# Fitting a minibinder to the UPF0102 protein Rhe02_41110

A tryptophan on one of the target's helices marks the centre of this binding site, with binder side chains gathered around its broad ring. The target is the bacterial UPF0102 protein Rhe02_41110, and its partner is a 73-residue minibinder.

Target sequence: MTKTRQALGQWGEKVAASYLVSQGLVLLDRNWRTAAGEIDIIAKEGDSLVFCEVKTRRGKAFGEAAEAVTAQKSIRLRSLALQWLALSGIRPRQIRFDVVSVLISGGQAPQVDHLRDAF

Starting binder sequence: SLYEEAESLIEQFEKTSDLEERKKLAKKIEKVVQDLFSESDDENDEELVKIVKKAGKALDELPKQMYKENKSQ

The binder's second and third helices both meet that tryptophan, Trp11, while the loop between them lies against target Thr2 and Thr4. All structures and binding outcomes here come from computation, and none has been measured. Each variant is compared with the reference, meaning the best design so far, and its edits carry forward only if it becomes the new reference.

## 1. Position 34

Q: In binder helix 2, Gln34 rests against target Ile104 and Pro110 and hydrogen-bonds to the backbone of Ser105 and Gln108. What happens with phenylalanine in place of Gln34?

A: Predicted affinity falls. The ring touches target Trp11, Val15, Val102, Ile104 and Pro110 but cannot form the hydrogen bonds, and binder Glu30 shifts from Pro110 to Val15. The wider contact may not repay the cost of fitting so bulky a group.

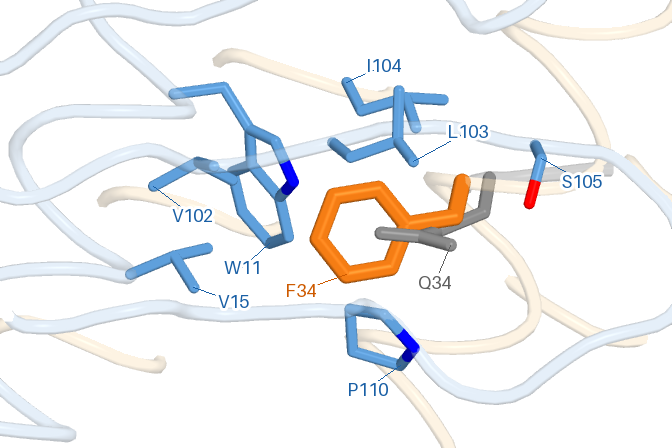
Phenylalanine (orange) in place of binder Gln34 (gray), with target residues including Trp11, Ile104 and Pro110 in blue. Each close-up shows one of several predicted models, with close polar atoms joined by dashes; the discussion ignores those that don't recur across predictions.

## 2. Position 43

Q: Binder Glu43, in the loop, touches target Thr2 and uses its backbone to hydrogen-bond with Thr2 and Thr4. How does tyrosine in place of Glu43 fare?

A: The edit is predicted to destabilize the complex. Tyrosine still touches Thr2 and bonds to Thr4, although the bond to Thr2 disappears. That small difference need not be the cause, since a large aromatic group may simply suit this loop poorly.

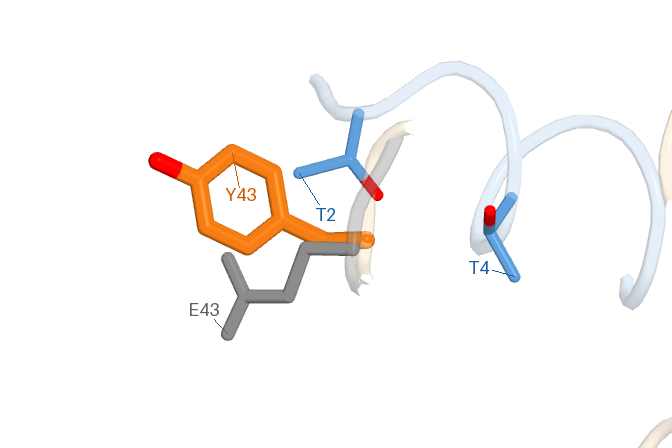
Tyrosine in place of binder Glu43, beside target Thr2 and Thr4.

## 3. Position 63

Q: Pro63, in binder helix 3, only grazes target Ser18 and Val21. What does isoleucine in place of Pro63 do?

A: Predicted affinity rises, and this variant becomes the reference. Isoleucine settles against target Ala17 and Ser18, and new contacts elsewhere include binder Leu59 with target Lys14. Proline disrupts helical hydrogen bonding, so the gain probably reflects a more regular helix as well as closer packing.

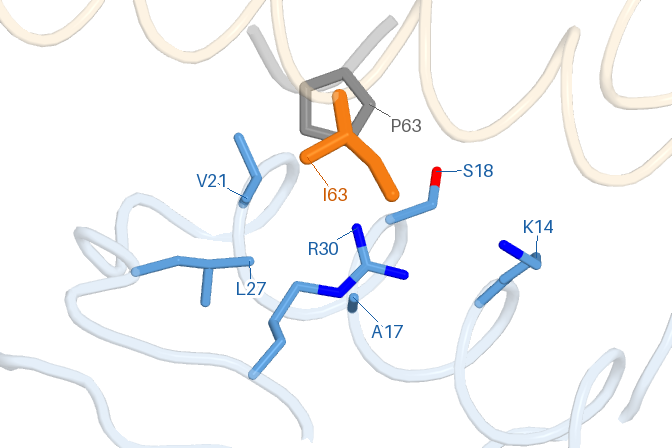
Isoleucine in place of binder Pro63, facing target Ala17, Ser18 and Val21.

## 4. Positions 34 and 38

Q: Binder Gln34 now touches target Ile104, Ala109 and Pro110 and bonds to the backbone of Ser105 and Gln108. One turn along, binder Ser38 brushes target Gly106. What follows from serine in place of Gln34 and alanine in place of Ser38?

A: Predicted affinity rises sharply, and both edits enter the reference. Ser34 keeps only the bond to Gln108, and Ala38 still just brushes Gly106, so the contacts do not explain the gain. Serine may fit more easily beside the target loop, and alanine may steady the helix, but neither can be credited alone.

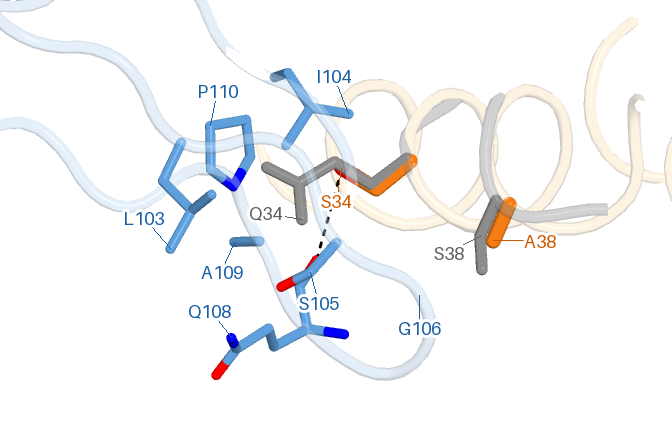
Serine in place of binder Gln34 and alanine in place of Ser38, near target Gly106, Gln108 and Pro110.

## 5. Positions 60 and 63

Q: In binder helix 3, Asp60 forms salt bridges with target Lys14 and Arg30, while Ile63 lies against Ala17 and Ser18. What about proline in place of Asp60 together with valine in place of Ile63?

A: The pair is predicted to destabilize the complex. Pro60 touches Lys14 but forms no salt bridges, and Val63 meets target Ser18 and Val21. Lost charge pairing and a proline within the helix are plausible causes, though the valine may contribute.

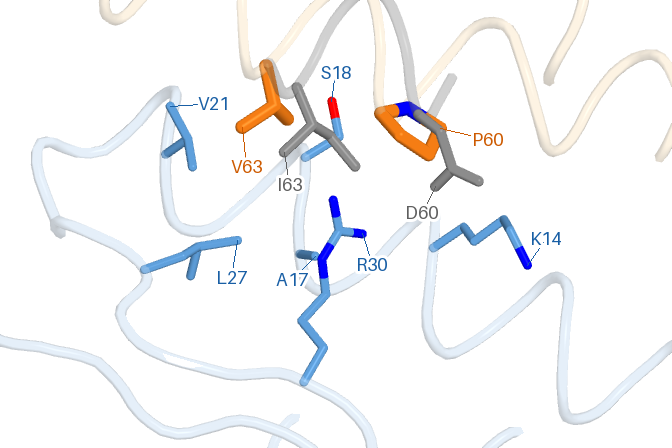
Proline in place of binder Asp60 and valine in place of Ile63, with target Lys14, Ser18, Val21 and Arg30.

## 6. Position 67

Q: Further along helix 3, binder Tyr67 leans on target Leu27, in a strand. Does phenylalanine in place of Tyr67 matter?

A: Predicted affinity stays about the same, and the reference stands. The ring now touches target Val26 instead, perhaps trading one hydrophobic contact for a similar one.

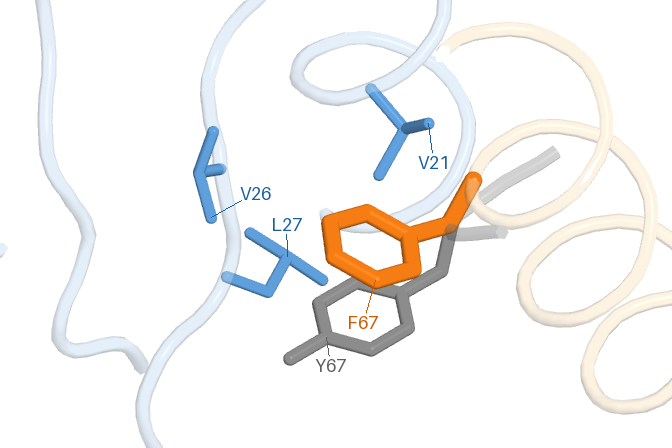
Phenylalanine in place of binder Tyr67, near target Val21, Val26 and Leu27.

## 7. Position 43

Q: Binder Glu43 now makes backbone hydrogen bonds with target Thr2, Lys3 and Thr4. What comes of aspartate in place of Glu43?

A: The prediction hardly moves. Asp43 keeps the bonds to Lys3 and Thr4 but not the one to Thr2, and binder Asn44 loses its bond to Lys3. The Thr2 bond thus seems dispensable, which points to bulk as the likelier trouble with tyrosine.

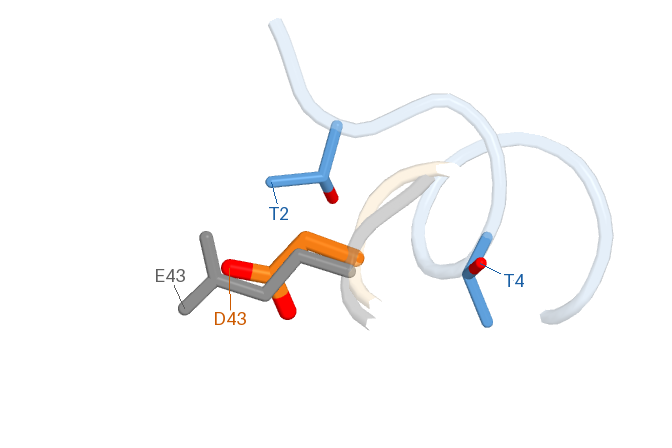
Aspartate in place of binder Glu43, beside target Thr2 and Thr4.

## 8. Position 30

Q: Glu30, in binder helix 2, sits against target Trp11 and Pro110. How does leucine in place of Glu30 compare?

A: Predicted affinity holds about level. Leucine touches the same residues, and binder Lys31 gains contact with target Gly107. Glutamate's methylene groups may already supply the packing available here.

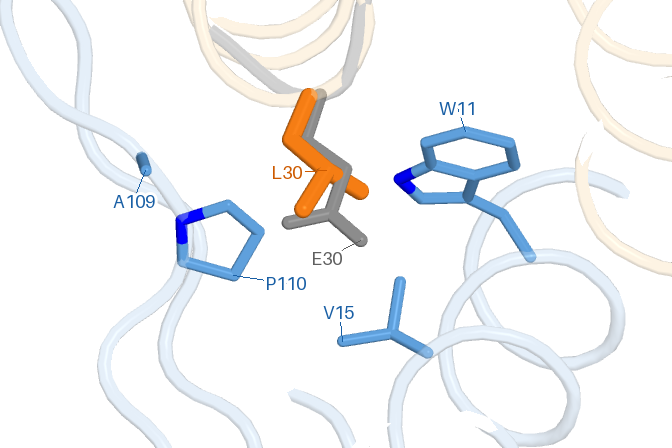
Leucine in place of binder Glu30, with target Trp11, Val15, Ala109 and Pro110.

## 9. Position 66

Q: Binder Met66, in helix 3, covers target Ser18 and Val21. What is the effect of alanine in place of Met66?

A: The complex is predicted to be about as stable as before. Alanine scarcely reaches Val21, which suggests that the methionine's contacts add little.

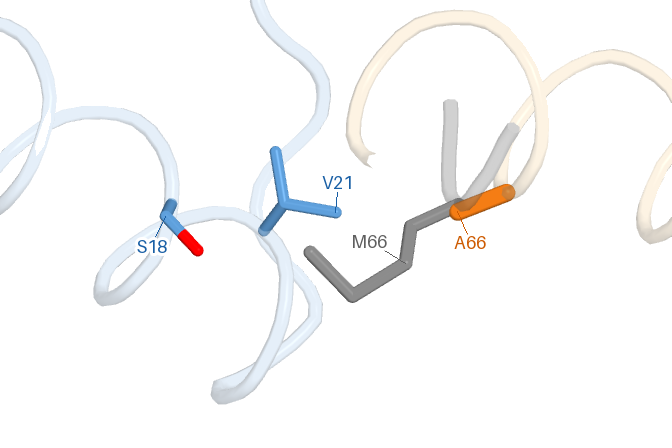
Alanine in place of binder Met66, opposite target Ser18 and Val21.

## 10. Position 59

Q: From helix 3, binder Leu59 contacts target Trp11, Lys14 and Val15. Where does alanine in place of Leu59 leave the design?

A: Predicted affinity is essentially unchanged. Alanine only skims Lys14 and Ser18, but binder Val52 now meets target Ala7, and binder Ile63 and Tyr67 reach target Val21. These adjustments may offset the lost packing.

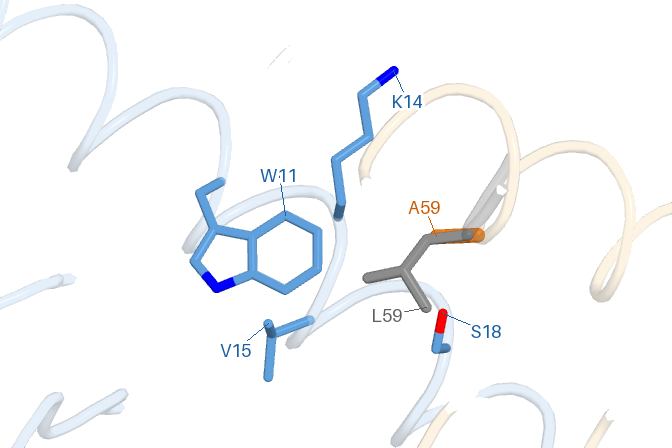
Alanine in place of binder Leu59, near target Trp11, Lys14, Val15 and Ser18.

## 11. Position 56

Q: Gly56, in binder helix 3, makes only faint contact with target Trp11 and Lys14. What happens with isoleucine in place of Gly56?

A: Predicted affinity falls steeply, so glycine stays. Isoleucine presses on target Gln10, Trp11 and Lys14, while binder Asn44 loses its bond to the backbone of target Lys3. Glycine probably lets the helices approach closely, and a branched side chain may disturb that seating.

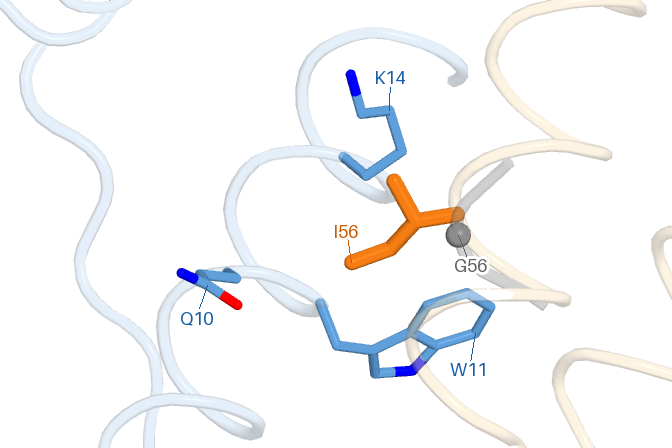
Isoleucine in place of binder Gly56, facing target Gln10, Trp11 and Lys14.

## 12. Position 67

Q: Binder Tyr67 still rests on target Leu27. What does asparagine in place of Tyr67 bring?

A: It is predicted to stabilize the complex and joins the reference. Asparagine keeps the contact with Leu27 and adds a hydrogen bond to its backbone. Binder Ile63, Met66 and Asn70 also gain contacts with target Lys14, Ser22 and Gly24, respectively. A compact amide likely suits the strand's exposed backbone better than either aromatic ring.

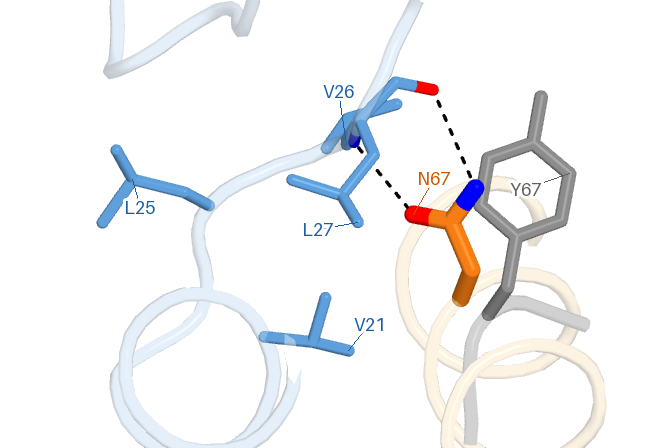
Asparagine in place of binder Tyr67, alongside target Leu25, Val26 and Leu27.

## 13. Position 30

Q: Binder Glu30 brings a negative charge alongside target Trp11 and Pro110. How does glutamine in place of Glu30 fare?

A: There is no clear shift in predicted affinity. The neutral amide keeps both contacts, so the charge appears unimportant.

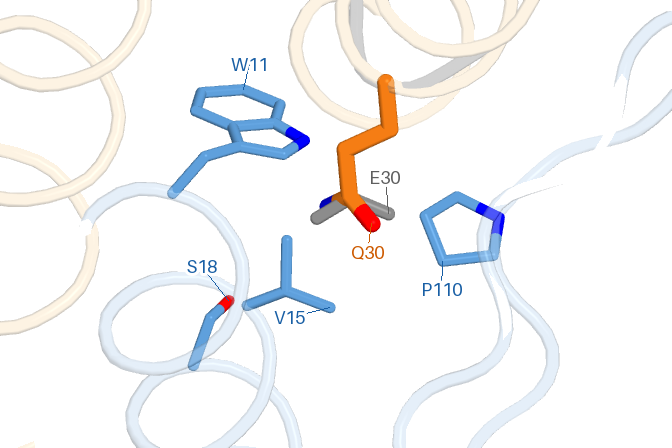
Glutamine in place of binder Glu30, near target Trp11 and Pro110.

## 14. Position 43

Q: The backbone of binder Glu43 remains bonded to target Thr2, Lys3 and Thr4. What about glutamine in place of Glu43?

A: Modelled stability is much the same. Those bonds persist, and the backbone of binder Ser40 gains one to target Arg58. This position seems to work through its main chain, with no need for a charge.

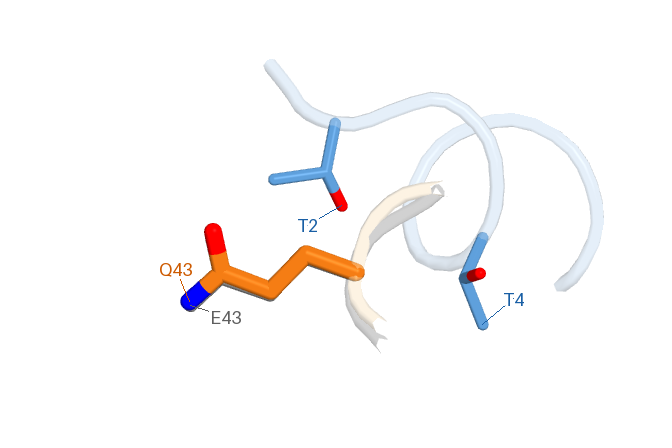
Glutamine in place of binder Glu43, beside target Thr2 and Thr4.

## 15. Position 30

Q: Binder Glu30 still touches target Trp11 and Pro110. With Asn67 now in the reference, what does leucine in place of Glu30 do?

A: Predicted affinity again holds steady. Leucine keeps both contacts, and binder Asn67 picks up target Val21. Extra hydrophobicity here apparently offers little in either background.

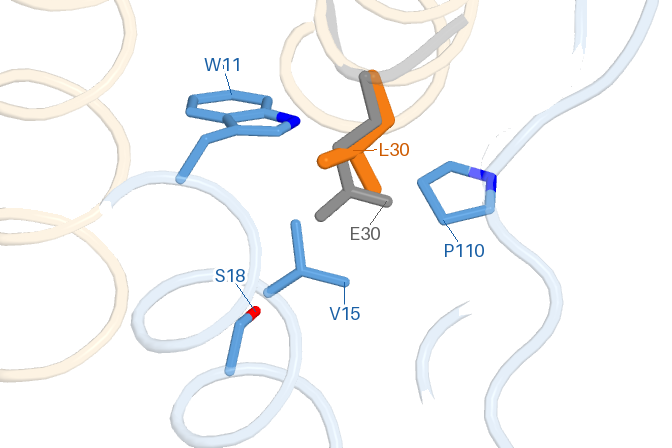
Leucine in place of binder Glu30, with target Trp11, Val15, Ser18 and Pro110.

## 16. Positions 37 and 46

Q: Phe37, in binder helix 2, nestles among target Thr4, Ala7, Leu8, Trp11, Arg58 and Ile104. Glu46, in helix 3, forms a salt bridge with target Lys3. What follows from tyrosine in place of Phe37 and methionine in place of Glu46?

A: Together they leave predicted affinity about where it is, and neither is kept. Tyr37 hydrogen-bonds to the backbone of Thr4 and Leu8 but loses Ala7, Trp11 and Ile104. Met46 touches Lys3 without a salt bridge, and binder Glu43 and Asn44 lose their bonds to Lys3. Gains and losses may cancel, though each edit's separate effect is unknown.

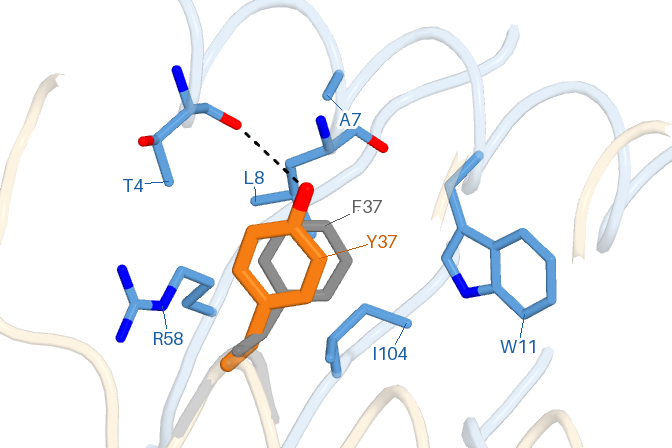
Tyrosine in place of binder Phe37, among target Thr4, Leu8, Trp11 and Arg58.

## The resulting design

The best design is variant 12, with predicted affinity far above that of the start. It carries serine in place of Gln34, alanine in place of Ser38, isoleucine in place of Pro63 and asparagine in place of Tyr67.

Final binder sequence: SLYEEAESLIEQFEKTSDLEERKKLAKKIEKVVSDLFAESDDENDEELVKIVKKAGKALDELIKQMNKENKSQ

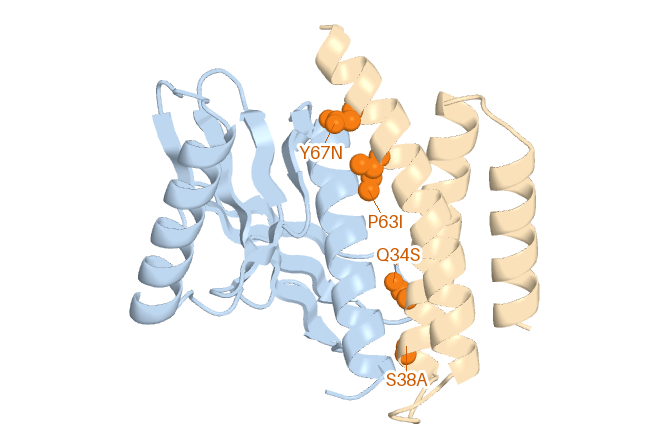
The whole final complex, with the target pale blue, the binder pale orange and side chains that differ from the start as orange spheres.

## What this target wants from a binder

The predictions favor a close, uncrowded fit around target Trp11, supplied here by binder Glu30, Val33, Phe37, Val52, Ala55 and Leu59, with glycine leaving room at position 56. Beside the target loop around Gln108, they favor the small pairing of binder Ser34 and Ala38.

Along helix 3, they favor a hydrophobic isoleucine at 63 against target Ala17 and Ser18, and a short amide at 67 for the backbone of target Leu27. An acid at 60, paired with target Lys14 and Arg30, is probably worth keeping. The binder loop holds target Thr2 to Thr4 largely through its backbone, and accepts glutamate, aspartate or glutamine at 43. Position 30 tolerates glutamine or leucine, and positions 59 and 66 each tolerate alanine.

The predictions disfavor bulk at 56 most strongly, followed by aromatic rings at 34 or 43 and, probably, proline within helix 3. Added contacts alone do not raise predicted affinity, so a side chain's fit to the available space is the better guide.